# Substitutions in a minibinder against an AsnC family regulator

The target was an AsnC family transcriptional regulator from Bacillota, possibly a single domain of it.

Target sequence: MSCYFEIETKPDNLSQVTDILYKNDTVTQIYRVTGRDKLHVHAVASSSDEMELFLHNVIDTLPGIVSCSCNTILSRIKDIKGLRL

Starting binder: SESEEELIELAKEKARELAKEMREKYGEDVEVDIDIFVFEIDEPEEELHVDSWEDDNGNLMALVKFGKFAAFVVVSLKKLN

The two are predicted to dock like this:
């Protein structure tokens, strides 16, 4: 199960939140938005129950969160010369 | 669904734009990696919404929303060796 998170933080908490998520094994990718206090985060869990634990234990406890959304990833399209660019 | 397919085509178009921008920045002979992640959003967008930016590693990125779907687009330099 893969989820995509948009996380907005207070300016003072961006580095702290990034570090917390970086150290968590459920988080696979973190993209920082240059010039904004916002992160785009991908996480993968083996089950919906494991993802729910991640939400409750990690996401819900992040300091300085202004907003957070969680969306299930439906598909991944990867261009390794297979996309006609 | 039609809406999902339409969003995906819009995301591919944006990916091509970012790839062109990357080549303008680094040279026409660079190769890029493209990654597009498609997801459903809770609050549908009635109009096309596109936001783009560069991350700290030089990746070009965009978030494309239309209807009940969105795509996160990442364009990065392909490692030459």
């Amino acid at each position: 199960m893969s989820c995509y998170f948009e996380i907005e933080t207070k300016p003072d908490n961006l580095s702290q939140v990034t570090d917390i998520l970086y150290k968590n094994d459920t988080v696979t990718q973190i993209y920082r938005v240059t010039g904004r206090d916002k992160l785009h985060v991908h996480a993968v869990a083996s089950s919906s129950d494991e993802m729910e634990l991640f939400l409750h234990n990690v996401i819900d406890t992040l300091p300085g969160i202004v907003s957070c959304s969680c969306n299930t990833i439906l598909s991944r399209i990867k261009d390794i010369k297979g996309l006609r660019l | 669904s039609e809406s999902e397919e339409e969003l995906i085509e819009l995301a591919k178009e944006k990916a091509r734009e970012l790839a062109k921008e990357m080549r303008e920045k680094y040279g026409e002979d660079v190769e890029v990696d493209i990654d597009i992640f498609v997801f459903e959003i809770d609050e549908p967008e009635e109009e096309l919404h596109v936001d783009s930016w560069e991350d700290d590693n030089g990746n070009l990125m965009a978030l494309v929303k239309f209807g009940k779907f969105a795509a996160f687009v990442v364009v990065s330099l392909k490692k030459l060796n």

All structures and binding outcomes here were predicted by computation, not measured.

## F37L

With F37L, predicted affinity for the target rose. On the binder's first strand, leucine packed against target H42, I73 and R76, just as phenylalanine had. The unchanged contacts left the gain unexplained, though a smaller, more flexible hydrophobic side chain may have fitted better. This variant became the incumbent.

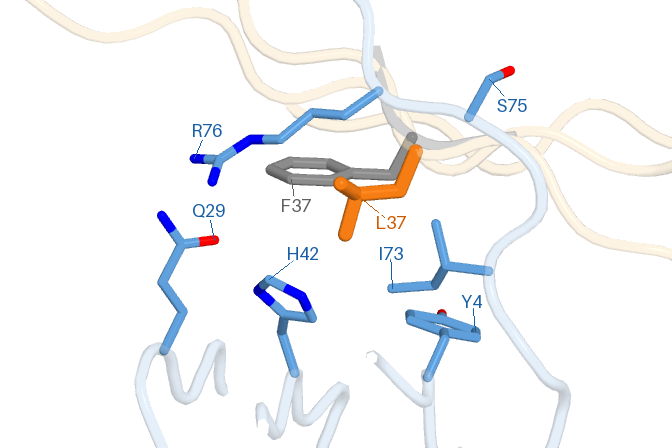
F37L beside target H42, I73 and R76, with the old side chain gray, the new one orange and target residues blue. Here and below, any dashes link polar atoms that lie close in one sampled model; the discussion ignores those that don't recur across predictions.

## E40A

The model indicated that E40A left the interface about as strong as before. The first-strand glutamate had only grazed target N71, T72 and L74, so its side chain probably contributed little. Alanine made a backbone hydrogen bond to target N71, but the incumbent stayed.

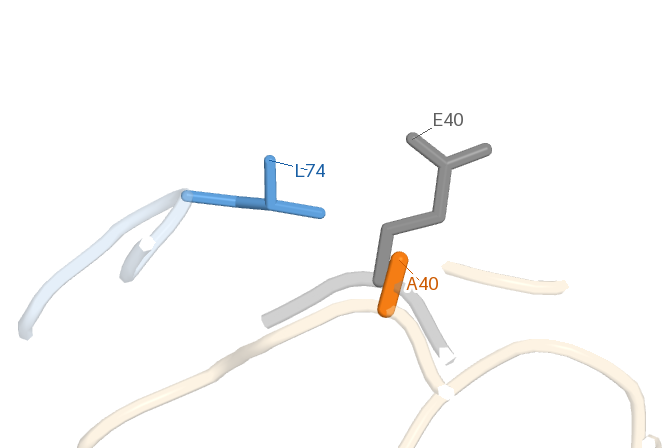
E40A near target L74.

## E40R

As a result of E40R, predicted affinity was essentially neither gained nor lost. Arginine brushed the same target residues as glutamate, suggesting that charge mattered little at this peripheral position. The incumbent stayed.

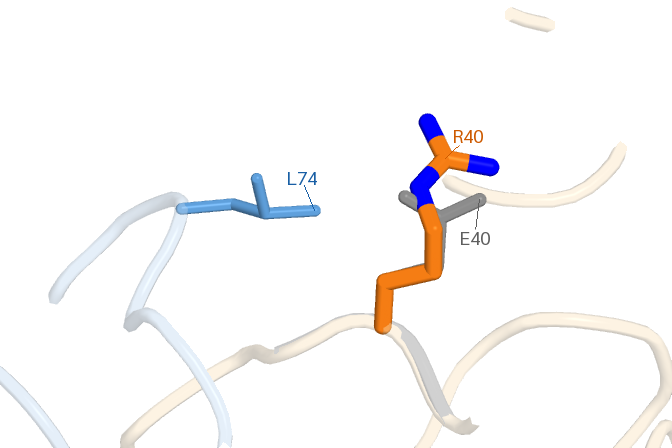
E40R near target L74.

## E4Y, I8M, K20E and M61Q

For this binder, E4Y, I8M, K20E and M61Q together hindered predicted binding. The variant could not be placed confidently on the target and was dropped. In the incumbent, helix residue I8 rested on target I77 and third-strand M61 on target Y31. Disturbing either hydrophobic contact might have been costly, but neither was tested alone.

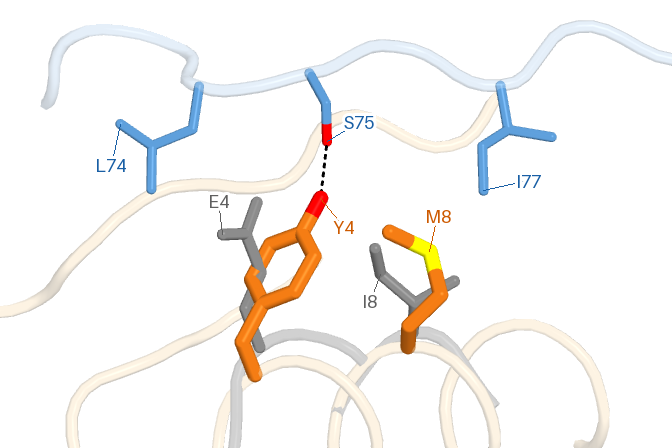
I8M and E4Y with target L74, S75 and I77.

## R23M, E28S, E40R and F69R

Introducing R23M, E28S, E40R and F69R lowered predicted binding. No reliable arrangement of the complex emerged, and the incumbent stayed. E40R had been neutral alone, which pointed toward the other substitutions. F69R was one suspect, since it put a charge where a fourth-strand ring had covered target L74.

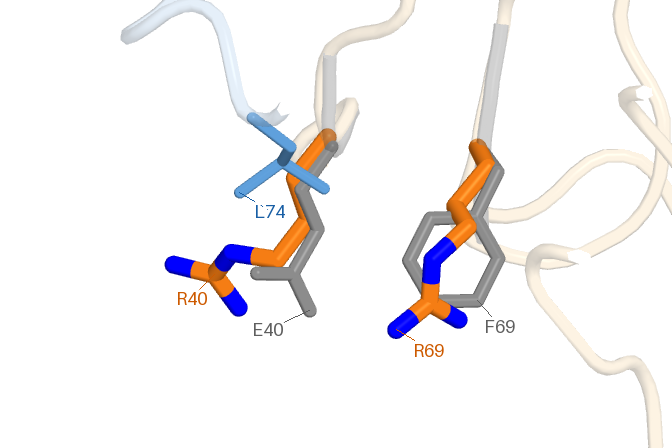
E40R and F69R near target L74.

## E4Q, I8R, E17Q and L37M

With E4Q, I8R, E17Q and L37M, predicted affinity fell. The binder's position became uncertain, and the variant was set aside. Charged arginine was probably a poor replacement for I8 against hydrophobic target I77, although L37M also altered a packing residue and could have contributed.

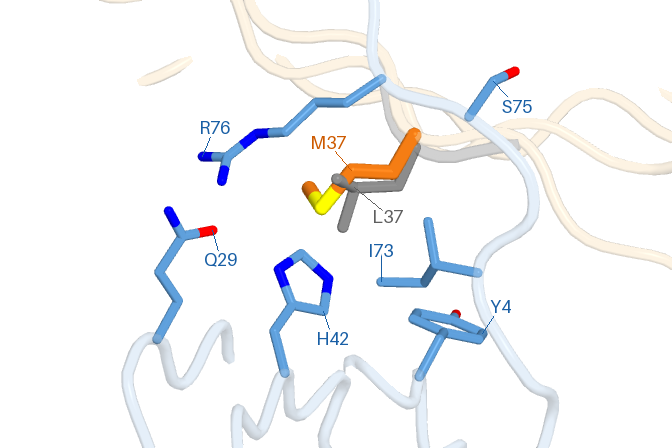
L37M beside target H42, I73 and R76.

## R23K, E45K, S52T and D55A

According to the model, R23K, E45K, S52T and D55A weakened the interface. It found no dependable binding mode, so the incumbent stayed. The old contacts offered little explanation: binder R23 had only skimmed target L85, binder D55 had lightly touched target Y31, R32 and T34, and the other positions had no lasting contact.

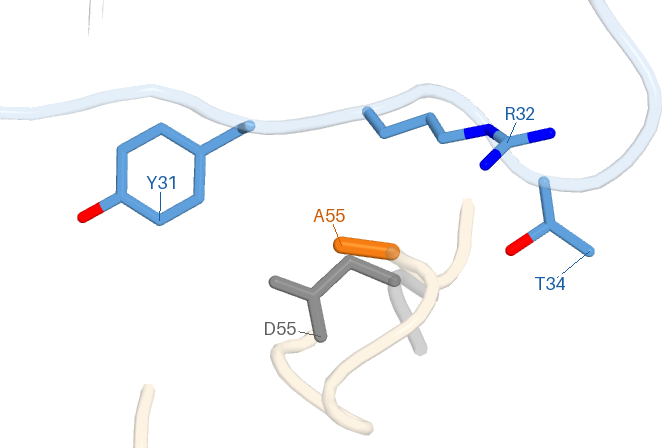
D55A with target Y31, R32 and T34.

## I34F, I36E, V38T and W53L

As a result of I34F, I36E, V38T and W53L, predicted affinity was lost. The variant had no trustworthy placement and was dropped. On the incumbent's first strand, I36 paired its backbone with target I77 and packed against it, while V38 paired with target L74 and S75. Glutamate favors strands less than isoleucine and is costly to bury, so I36E may have undermined this pairing. Binder I34 and W53 had also supplied packing, leaving the cause open.

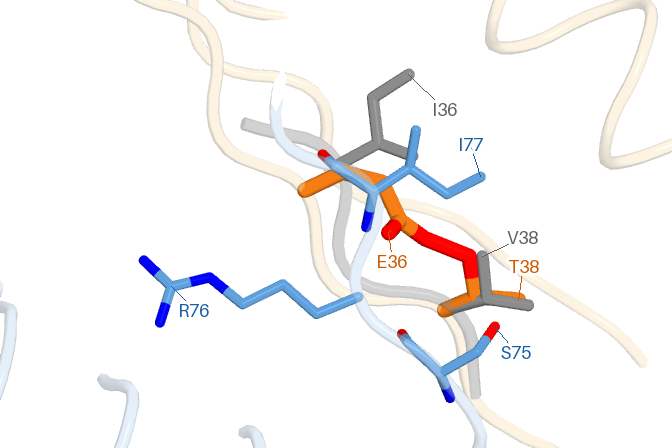
V38T and I36E, laid onto the earlier design's pose, with target S75, R76 and I77.

## D33M, I34F and D51Q

For this binder, the combination of D33M, I34F and D51Q was predicted to be roughly binding-neutral. Binder I34 had packed on target L83, whereas the larger phenylalanine also reached target I77, K78, D79 and L85. Binder position 33 remained marginal, and D51Q removed a second-strand salt bridge to target R36. Gains and losses may have cancelled, and the incumbent stayed.

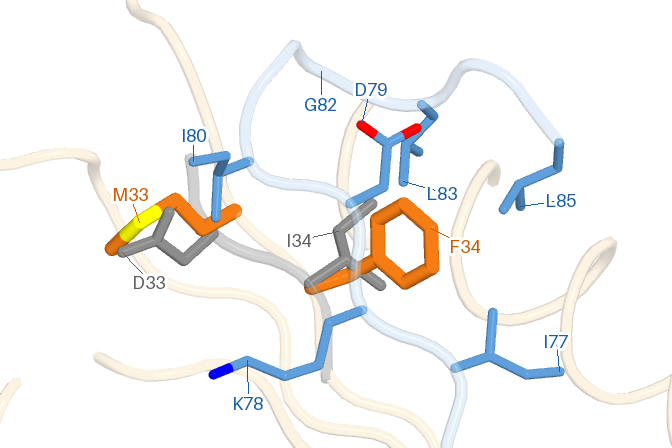
I34F and D33M beside target I77 to I80, L83 and L85.

## E4K, E40A and W53E

Introducing E4K, E40A and W53E raised predicted binding greatly. On the binder's second strand, W53 had packed on target V33 and H40. Glutamate kept the packing on target V33, formed a salt bridge with target K38 and hydrogen-bonded to target H40, so an acid appeared to suit this basic patch. On the helix, K4 hydrogen-bonded to target S75, which E4 had only grazed.

Because E40A had been neutral alone, the other two substitutions were the likelier contributors, though neither was isolated. All three entered the new incumbent.

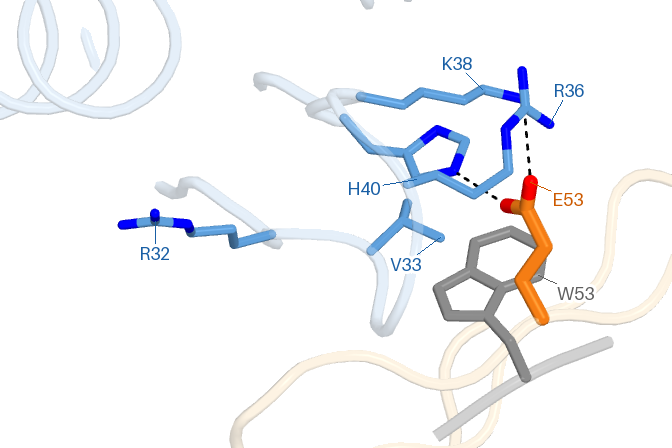
W53E among target V33, R36, K38 and H40.

## E24K, V32L, I41S and E43Q

With E24K, V32L, I41S and E43Q, predicted affinity increased. On the first strand, V32 had merely brushed target R84, whereas L32 paired backbone to backbone with target L85. The other substituted positions had no steady target contact. Helix residues A19 and R23 also began packing on target L83 and R84, respectively. A firmer hold on the target's tail may have explained the gain, and all four substitutions were carried forward.

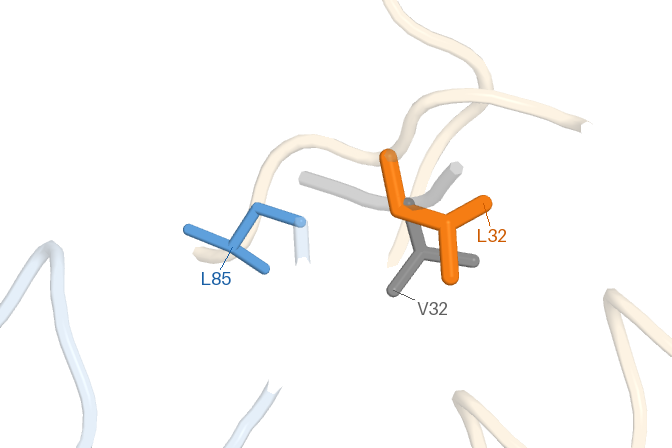
V32L beside target L85.

## D42V

In the model, D42V left the strength of the interface about the same. Neither side chain at this loop position engaged the target steadily. Binder F72 picked up packing on target H42, but the incumbent stayed.

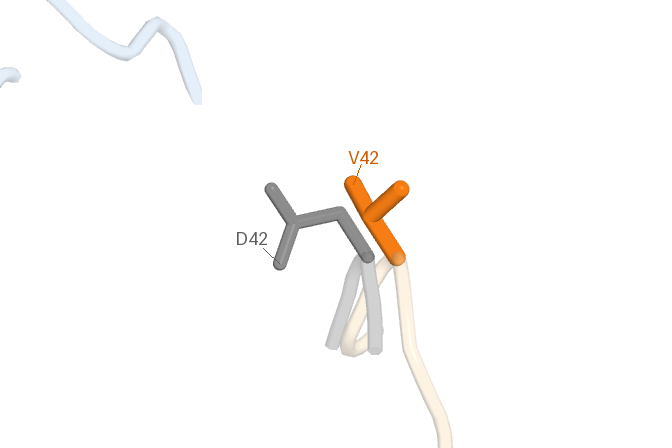
D42V, with no target residue close enough to be drawn.

## D42V, D51E and L77K

As a result of D42V, D51E and L77K, predicted affinity declined. None of these binder positions held a steady target contact in either design, yet binder A19 lost its packing on target L83 and binder E28 its backbone hydrogen bond to target R84. Since D42V alone had been neutral, D51E or L77K may have acted indirectly through the binder's fold. The variant was dropped.

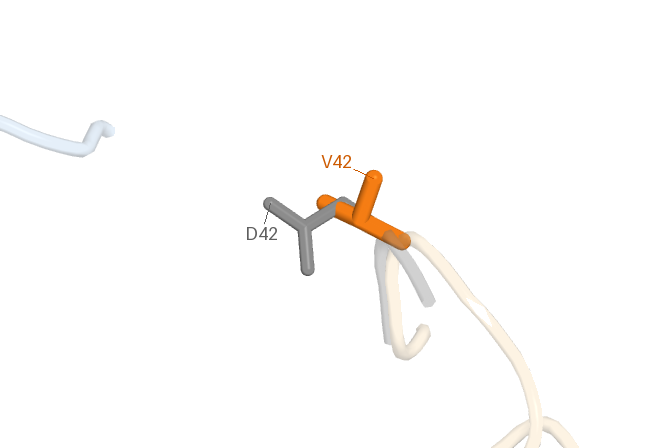
D42V in the three-substitution variant, with no target residue within drawing range.

## E28S

For this binder, E28S hindered predicted binding. The loop residue kept its backbone hydrogen bond to target R84, so the contacts did not account for the loss. Glutamate may have offered longer-range attraction to that arginine. The incumbent stayed.

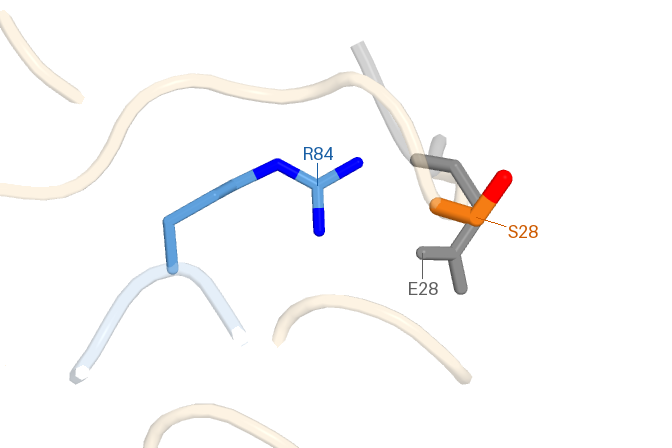
E28S near target R84.

## E28S, I34L, I36L and A40L

Introducing E28S, I34L, I36L and A40L lowered predicted binding sharply. Binder I34 had packed on target K78, D79, I80 and L85, but leucine retained only I80. Binder S28 lost hold of target R84, while binder L36 kept its contacts with target I77 and binder L40 gained packing on target L74. The drop exceeded that of E28S alone, possibly because leucine filled position 34 less well or supported the strand less than β-branched isoleucine. The variant was discarded.

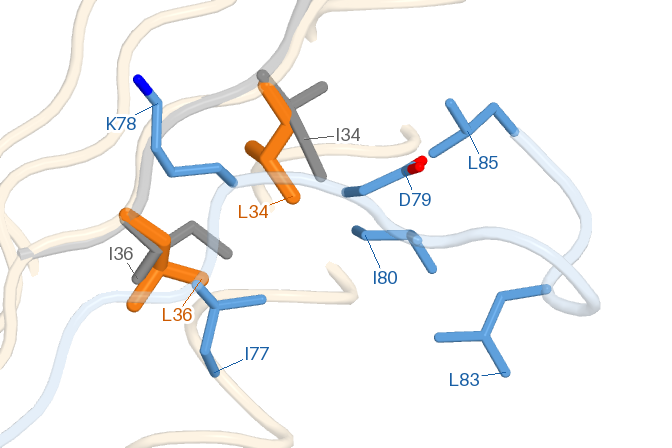
I34L and I36L along target I77 to I80, L83 and L85.

## D42V, E47G and M61L

With D42V, E47G and M61L, predicted affinity decreased. Binder M61 had spanned target Y31 and H40, whereas the shorter leucine reached only Y31. Binder K4, E28 and V38 also lost interactions with the target. Reduced reach was a plausible cause, but glycine could equally have loosened the binder's loop at position 47. The incumbent stayed.

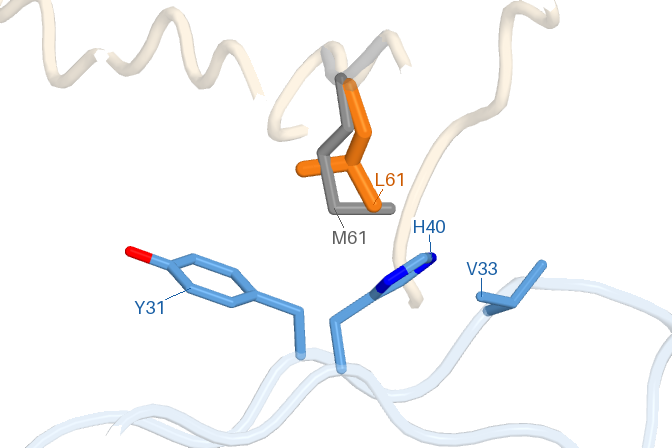
M61L with target Y31, V33 and H40.

## E54Y, F72H and V74L

The model indicated that E54Y, F72H and V74L weakened the interface substantially. On the fourth strand, F72 had packed on target Y4, Y31 and H40. Histidine gained a hydrogen bond to target H40 but lost target Y31, suggesting that this aromatic cluster preferred a nonpolar ring. Binder Y54 kept its backbone pairing with target T34 but lost a further hydrogen bond there, and binder L74 still packed on target Y31. Contacts with target R84 also fell away. No single substitution could be blamed, and the incumbent stayed.

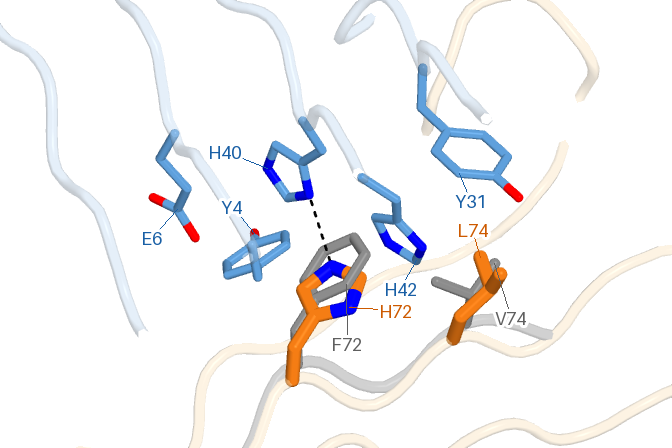
F72H and V74L with target Y4, Y31, H40 and H42.

## Final design

The best design carried E4K, E24K, V32L, F37L, E40A, I41S, E43Q and W53E. It was predicted to bind far better than the starting binder, with a confidently modelled interface.

Final binder: SESKEELIELAKEKARELAKEMRKKYGEDVELDIDILVFASDQPEEELHVDSEEDDNGNLMALVKFGKFAAFVVVSLKKLN

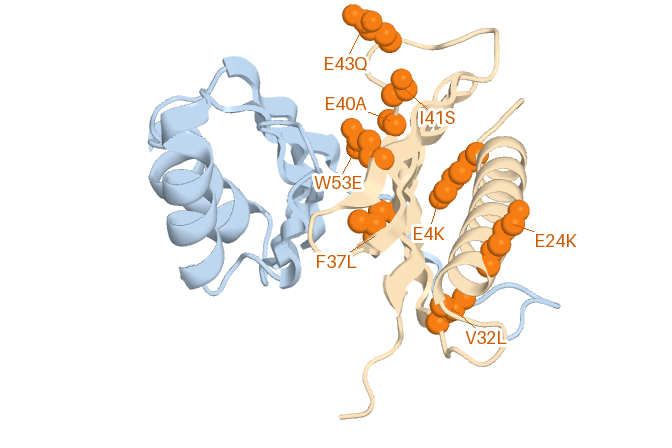
The final complex, with the target pale blue, the binder pale orange and side chains that differ from the start as orange spheres.

## What the target wants from a binder

The predictions favored a first strand paired along the target's C-terminal stretch through binder L32, I36 and V38. They favored hydrophobic side chains along it, with isoleucine at 34 and 36, and leucine over phenylalanine at 37. In the best design, binder I8 and F69 covered target I77 and L74, while binder M61, F72 and V74 gathered around target Y31.

Acids suited the target's basic residues: binder E53 paired with target R36 and K38, binder D35 with target R76, and binder D56 with target R32. Binder K4 supplied a hydrogen bond to target S75, and glutamate was preferred to serine at binder position 28.

Binder positions 40 and 42 tolerated the single substitutions tried. The predictions argued against charges at binder positions 8, 36 and 69, leucine at 34 and 61, and histidine at 72, although each of these was tested only alongside other substitutions.